# Shaping a minibinder against a cyclophilin-like domain

The target, a cyclophilin-like domain-containing protein from Actinomycetes: MSATRVRLSTPDAEIVVRTADNPTSRDFVAKLPLTLTFEDFAGKEKISHLPERLTTGGSPGSVTRNGALIYYKPCSHLGFYYNADGGHDDDVITIGDIESGMRQLDHLEQGPVTVEVIE

The starting design, a helical minibinder of 73 residues: DDDEDFKDFLKALPDYKALSKKYKEIAKNEPDKEKALKEVLALIDDFKKKHPKEFAYYKPEFDYFIEKEILNR

Backbone model:
């Protein structure tokens, strides 16, 4: 019924994500809290390279869309799409969708981001 | 196979970070667009030779950086 929510925060930003229901999103939640750094990638997403891979078996690929938090399997990057082109990719697993704070995505690049479960 | 791809990515990541720092410094410090482009392309080519598979992953970022930060700055 209700999905777990995750907060990404800096002194200047708070983004809340409602997590998807798949093995990868659950593995991500189980590994929180984390401190991550984000950077822009190709003018399409804000990404963070995770130091270890998440489990991906049983998790479907997705159509890229703005406001999605995704996991890219080959290089273990976590990403927020803000300029998605709408293509389907078997290697892009949805972790969740932004509930609030979309306008603050650029702030994630300014320093370490705390990522934690909030329910 | 997935483990090998991830190991190769882990080897490429520090080289990408170093490359990104270098071409950002060139864009900031070299006002001659043609000279900056030449220097950036040479650095990217060196990365491609060492990490040809990972180059495909980073190519959209390289193309975006060149367009926005070298050619249209």
């Amino acid at each position: 019924m209700s999905a777990t929510r995750v907060r990404l925060s800096t002194p200047d930003a708070e983004i809340v994500v409602r997590t998807a229901d798949n093995p990868t999103s659950r593995d991500f939640v189980a590994k929180l809290p984390l401190t991550l750094t984000f950077e822009d990638f190709a003018g399409k997403e804000k990404i963070s390279h995770l130091p270890e891979r998440l489990t991906t078996g049983g998790s479907p690929g997705s159509v890229t869309r703005n406001g999605a938090l995704i996991y890219y399997k080959p290089c273990s990057h976590l990403g927020f799409y803000y300029n998605a082109d709408g293509g389907h990719d078997d290697d892009v697993i949805t972790i969740g969708d932004i509930e609030s704070g979309m306008r603050q995505l650029d702030h994630l690049e300014q320093g370490p981001v705390t990522v934690e479960v909030i329910e | 196979d997935d483990d090998e791809d991830f190991k190769d990515f882990l080897k490429a990541l520090p080289d990408y970070k170093a490359l990104s720092k270098k071409y950002k410094e060139i864009a900031k410090n070299e006002p001659d667009k043609e000279k900056a482009l030449k220097e950036v392309l040479a650095l990217i080519d060196d990365f491609k030779k060492k990490h040809p598979k990972e180059f495909a992953y980073y190519k959209p970022e390289f193309d975006y950086f060149i367009e926005k930060e070298i050619l249209n700055r």

The site spans target strands and loops. Phe41, His49, Tyr72, Cys75 and His77 form its middle, with Arg53 on one flank and the acidic Glu39 and Asp40, near Ala42 and Gly43, on the other. All structures and binding outcomes here are computed, not measured.

## Helix 1 and the middle of the site

Q: Binder Phe6, in helix 1, rests against target Glu52, Arg53, Cys75 and Ser76. What does F6I do?

A: Predicted binding is much weaker than for the starting design, which remains the running best. No reliable pose emerges, suggesting that branched isoleucine cannot stand in for the flat ring.

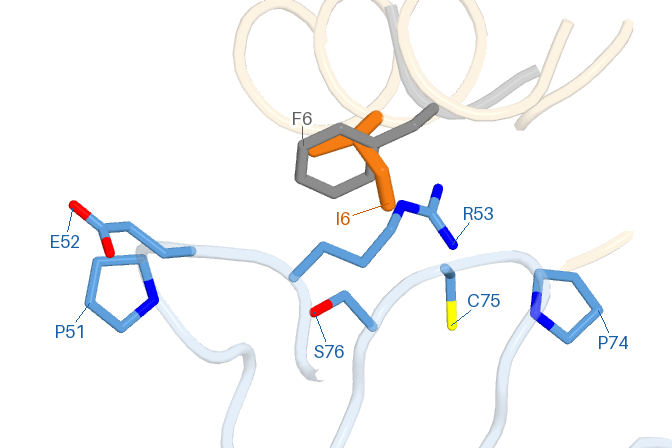
F6I, with the old side chain gray, the new one orange, and target residues including Arg53 and Cys75 blue. Here and below, any dashes link polar atoms that lie close in one sampled model; only those that persist from model to model count as bonds in the text.

Q: Binder Phe9 touches target His49 and Cys75, while Tyr64 in helix 3 covers target Ala42 and Gly43. How does F9M/Y64W fare?

A: It ranks far lower and cannot be placed with confidence. Either losing one ring or enlarging the other could spoil the fit.

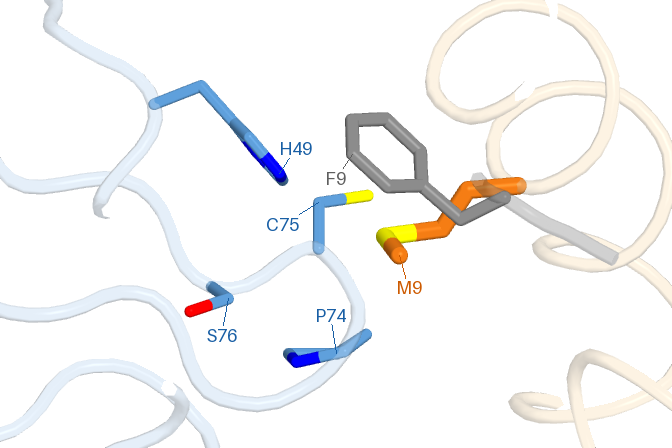
F9M beside target His49 and Cys75.

Q: Binder Asp2 grazes target Arg53. Binder Tyr57 sits among target Phe41, His49, Tyr72, Cys75 and His77, hydrogen-bonding to the last. What follows from D2N/Y57Q?

A: Computed binding goes down. Asn2 still grazes the target, and Gln57 hydrogen-bonds to target Tyr72 and touches Cys75, which binder Phe6 lets go. The new bond probably cannot repay the lost aromatic packing.

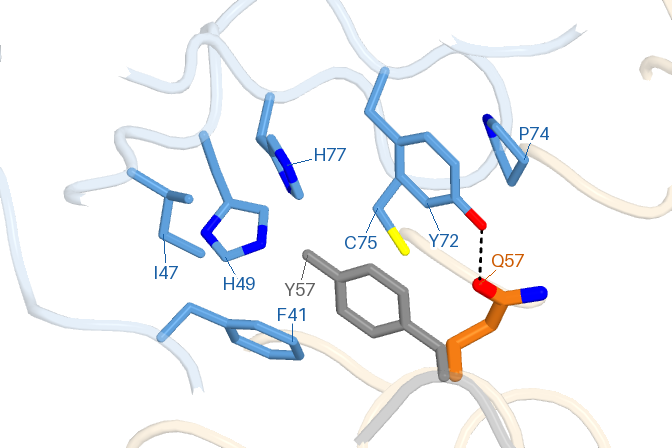
Y57Q among target Phe41, Tyr72 and His77.

Q: D3W/F6E/L13T replaces binder Phe6 along with Asp3, which pairs with target Arg53, and Leu13, which touches target His49. What happens?

A: Predicted binding is greatly reduced, with no dependable pose. A salt bridge and hydrophobic packing are presumably lost together, so no single replacement can be blamed.

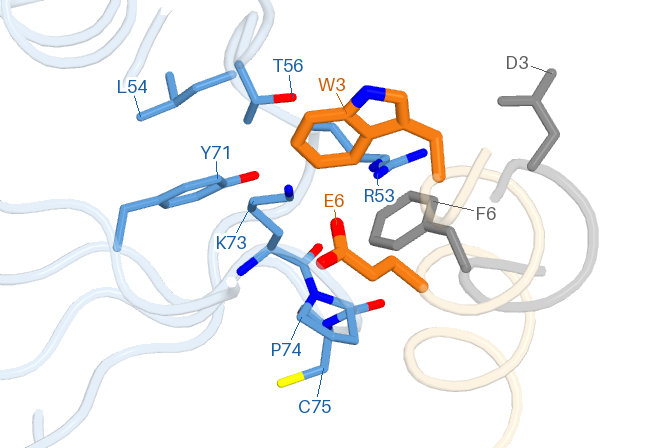
F6E and D3W laid onto the earlier pose, near target Arg53 and Cys75.

Q: Binder Ala56, in helix 3, has no lasting target contact. Does A56P matter?

A: Yes, the candidate ranks far lower and finds no convincing pose. Proline lacks a backbone amide hydrogen and may distort the helix just before binder Tyr57.

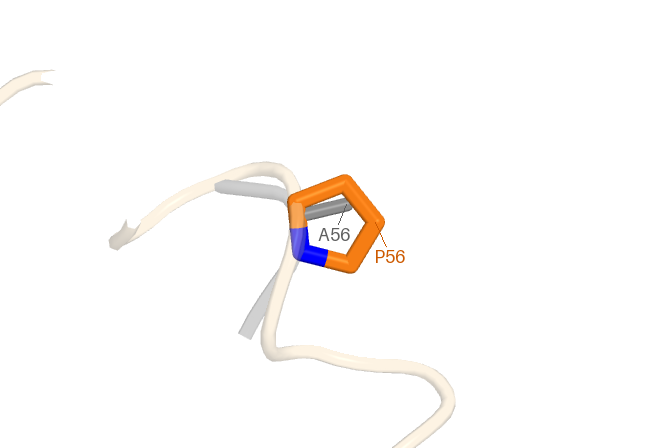
A56P laid onto the earlier pose, with no target residue close enough to draw.

Q: D2Q/F6W alters two binder residues that meet target Arg53, Asp2 only faintly. How does it compare?

A: It underperforms in silico. Gln2 remains marginal, and Trp6 keeps only target Arg53 among the old ring's partners. The larger indole probably cannot settle beside target Cys75.

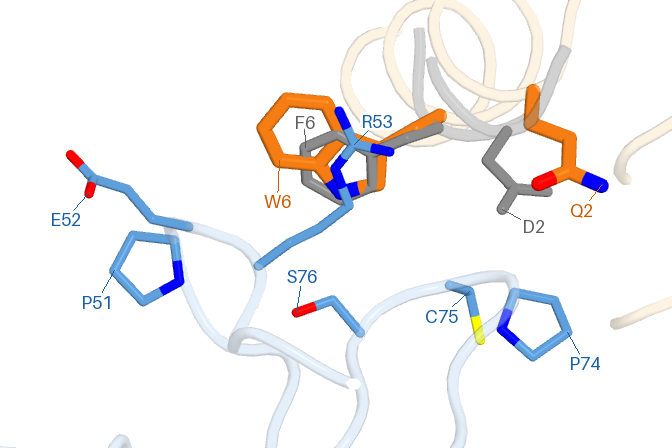
F6W and D2Q near target Arg53 and Cys75.

## The flanks and the aromatic contacts

Q: Binder Lys17, in helix 1, forms a salt bridge with target Glu39, and binder Tyr64 lies over target Ala42 and Gly43. What about K17M/Y64K?

A: Computed binding drops sharply, leaving the pose uncertain. Methionine cannot form the salt bridge, and lysine may cover the small loop residues poorly, but the effects are not separated.

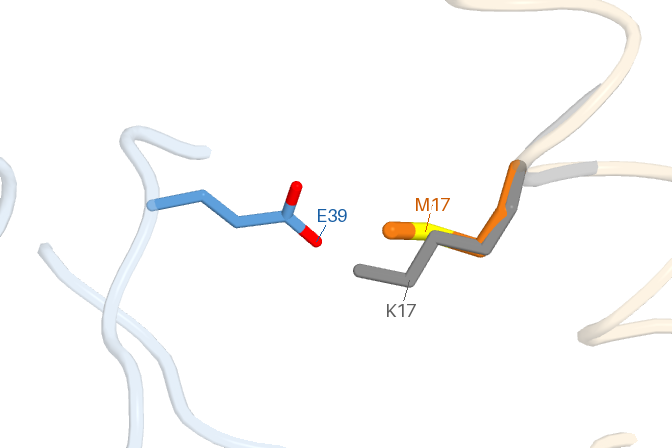
K17M laid onto the earlier pose, beside target Glu39.

Q: F9W/Y57I/E61I changes both binder rings touching target His49. It also replaces helix 3's Glu61, which sits near target Asp40, touches Phe41 and hydrogen-bonds to the Ala42 backbone. Where does it rank?

A: Far lower, without a trustworthy pose. Any relief of repulsion from target Asp40 seems outweighed by disturbed packing or lost hydrogen bonds.

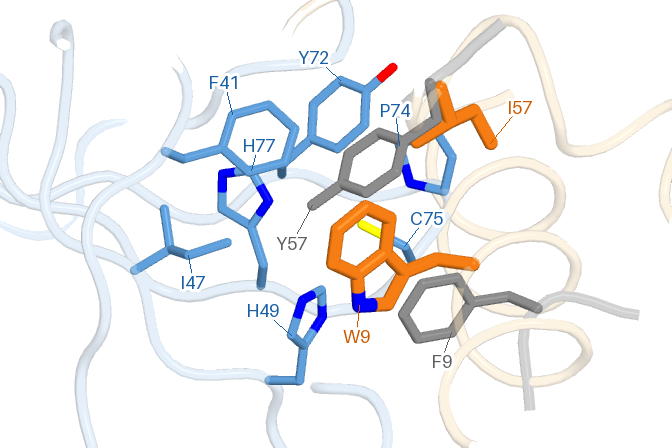
Y57I and F9W laid onto the earlier pose, near target Phe41, His49 and Cys75.

Q: Binder Asp2 brushes target Arg53, and binder Asp3 pairs with its charge. What does D2W/D3Y bring?

A: Much weaker predicted binding and no settled pose. Aromatic rings can stack on arginine, but here they apparently cannot replace the acids.

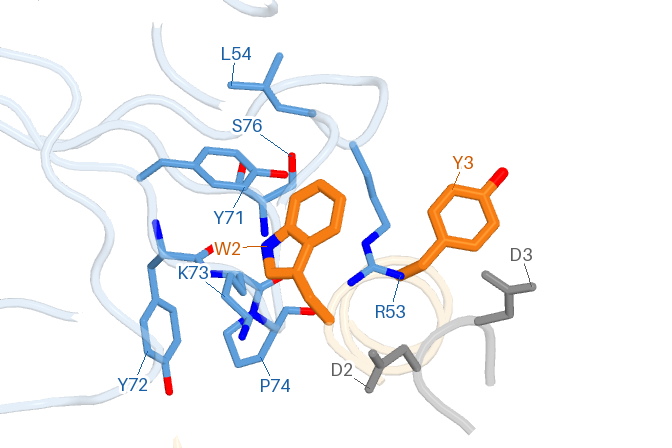
D2W and D3Y laid onto the earlier pose, near target Arg53 and Pro74.

Q: F6W/Y58W enlarges binder Phe6, beside target Arg53, and helix 3's Tyr58, which just reaches target Phe41. What is the result?

A: The candidate underperforms badly in silico and has no reliable placement. F6W cost less when paired with D2Q, hinting that bulk at position 58 adds a penalty.

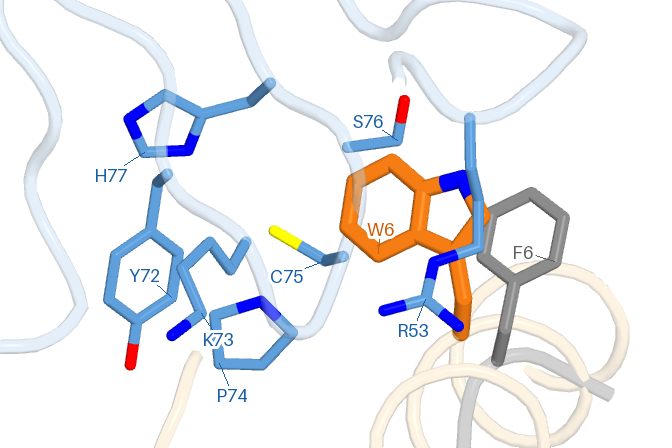
F6W laid onto the earlier pose, near target Arg53, Cys75 and Ser76.

Q: D3F alone replaces the binder aspartate paired with target Arg53. How does it fare?

A: Predicted binding is greatly reduced, and the pose is unresolved. This isolates position 3, where the salt bridge is the likely loss.

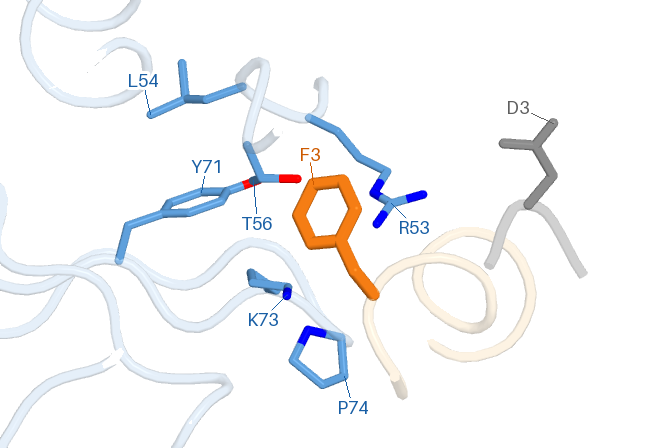
D3F laid onto the earlier pose, near target Arg53 and Pro74.

Q: Binder Ser20 and Tyr23 in helix 1, and Lys48 in helix 2, make no consistent target contact. What does S20R/Y23R/K48Y do?

A: Predicted binding is stronger, and this candidate becomes the running best. Arg20 lies against target Glu39, forms a salt bridge with it and hydrogen-bonds to the Asp40 backbone. A long cation suits this acidic flank and plausibly explains the gain, though the other replacements, still out of contact, may contribute.

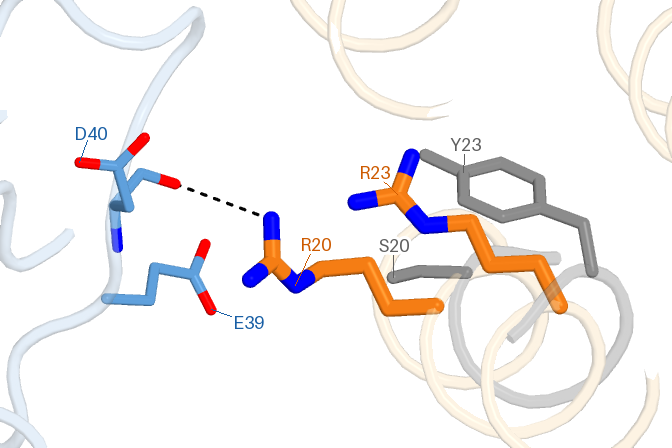
S20R and Y23R with target Glu39 and Asp40.

Q: Binder Asp3 and Phe6 engage target Arg53, while binder Glu61 bonds to the target's Ala42 backbone. How does D3E/F6E/E61D compare with the new running best?

A: It ranks far lower. Glu6 forms a salt bridge with target Arg53, but Glu3 disengages. Asp61 keeps the backbone bond, while binder Tyr57 loses a hydrogen bond it had acquired to target His49. Relocating the charge pair seemingly cannot make up for the missing ring.

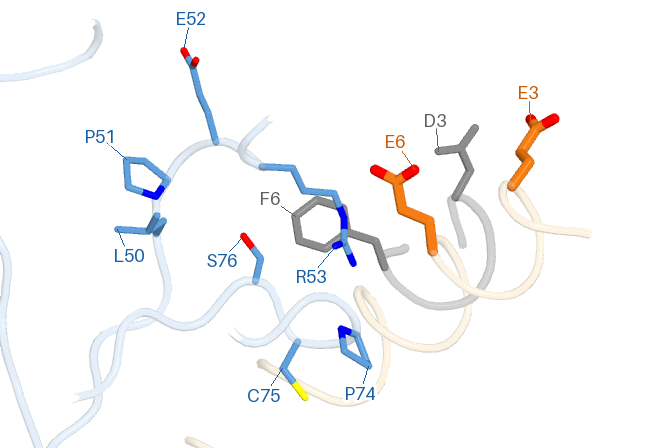
F6E and D3E near target Arg53 and Cys75.

## Around target Cys75 and the binder loop

Q: Neither Glu54, in a binder loop, nor Glu69, in helix 3, touches the target steadily. What comes of E54W/E69S?

A: Computed binding goes up, and both replacements join the running best. Trp54 leans on target Cys75, Ser69 stays out of contact, and binder Asp2 gains packing and a salt bridge with target Arg53. Covering the nonpolar cysteine is a likely benefit, though E54W is not tested alone.

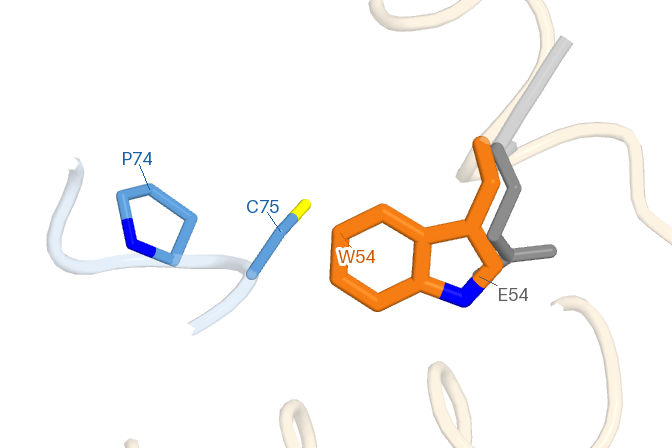
E54W beside target Pro74 and Cys75.

Q: Binder Phe6 now touches target Pro51 as well as its original partners, and binder Tyr64 still covers target Ala42 and Gly43. What does F6W/Y64F do?

A: Predicted binding is reduced. Phe64 preserves its contacts, but Trp6 holds only target Arg53 and Ser76, and binder Asp2 loses its grip on that arginine. This points tentatively to the tryptophan.

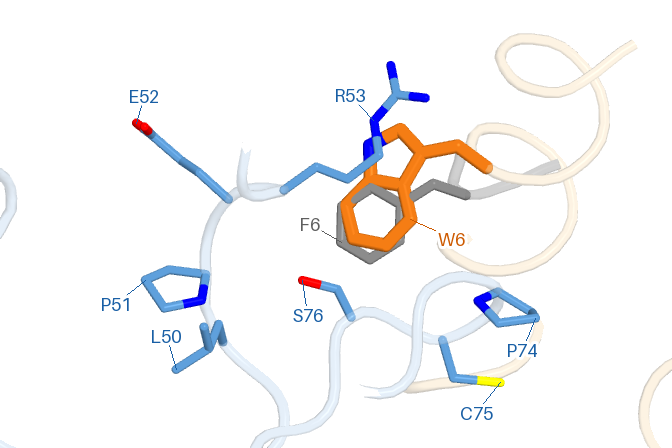
F6W near target Pro51, Arg53 and Ser76.

Q: Binder Arg20 pairs with target Glu39, and binder Tyr57 fills the middle, hydrogen-bonding to target His49 and His77. How does R20K/Y57L perform?

A: It underperforms heavily in silico. Lys20 retains the salt bridge without the packing, Leu57 only skims the target, and contacts shift at binder Asp2 and Phe6. Losing tyrosine's ring and hydroxyl is probably the larger cost.

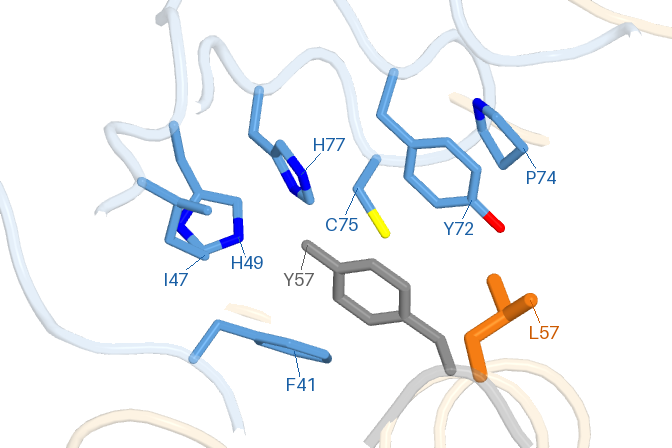
Y57L among target Phe41, His49, Tyr72 and His77.

Q: F6Y adds a hydroxyl to the binder ring lying against target Pro51, Glu52, Arg53, Cys75 and Ser76. What is the effect?

A: Predicted binding is weaker. Tyr6 keeps only target Arg53 and Ser76, binder Asp2 loses its salt bridge, and binder Tyr57 loses its bond to target His49. The hydroxyl appears to displace a closely fitted ring.

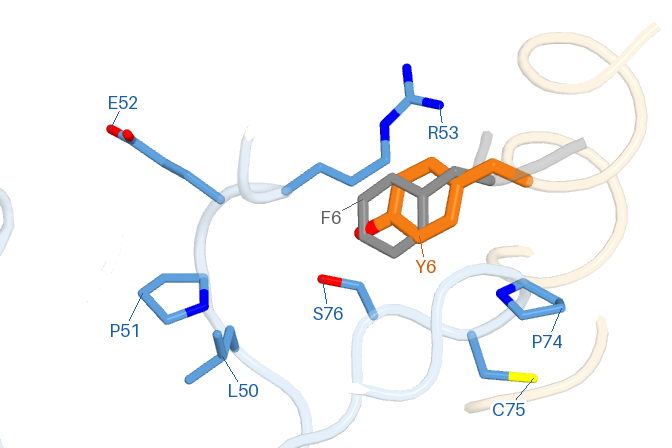
F6Y near target Pro51, Arg53 and Cys75.

Q: Binder Phe55, at the start of helix 3, has no regular target partner. Where does F55E rank?

A: Higher, making it the running best. The contacts do not explain why: Glu55 has no steady partner either, and binder Asp2 loses its packing and salt bridge with target Arg53.

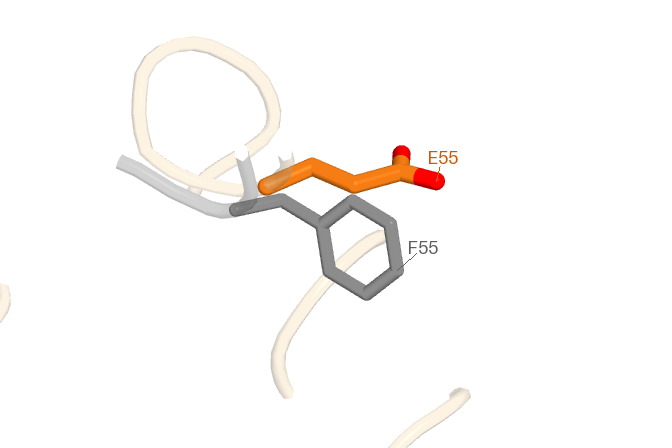
F55E, with no target residue close enough to draw.

Q: Binder Glu4, in helix 1, lacks a steady contact, Trp54 touches target Cys75, and binder Glu61 meets target Phe41 and Ala42. What happens with E4K/W54E/E61Q?

A: Computed binding falls steeply, with no credible pose, so the running best stands. Losing Trp54 may contribute, but earlier designs dock with glutamate there, so the other replacements or the neighboring Glu55 probably matter too.

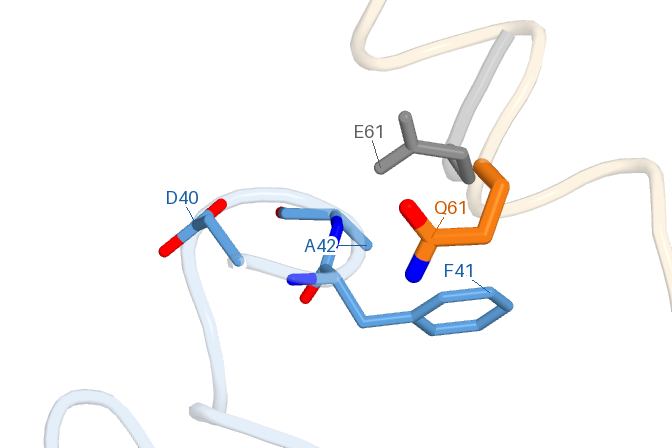
E61Q laid onto the earlier pose, near target Asp40, Phe41 and Ala42.

## The whole interface

The overall best carries S20R/Y23R/K48Y/E54W/F55E/E69S, ranks far higher than the start and has a confidently predicted interface.

Its sequence: DDDEDFKDFLKALPDYKALRKKRKEIAKNEPDKEKALKEVLALIDDFYKKHPKWEAYYKPEFDYFIEKSILNR

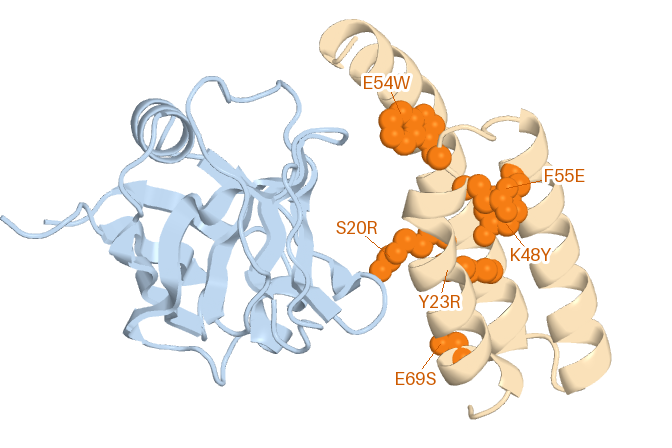
The final complex, with the target pale blue, the binder pale orange and side chains that differ from the start as orange spheres.

The predictions favor closely fitted aromatic rings around target Cys75. Binder position 6 prefers phenylalanine to every alternative tried, and position 57 appears to need tyrosine, which combines broad packing with hydrogen bonds to target His49 and His77. Binder Phe9, Leu13, Trp54 and Tyr58 extend this hydrophobic surface, though none is tested alone.

On the flanks, the predictions favor complementary charges: binder Asp3 for target Arg53, and binder Arg20 for target Glu39. Binder Glu61 supplies a hydrogen bond, and Tyr64 a flat ring, to the target's Ala42 loop. Glutamate is preferred to phenylalanine at binder position 55. The changes to avoid are an aromatic residue at position 3, a resized or more polar side chain at 6, proline at 56 and, on the evidence of combined replacements, loss of the ring at 57.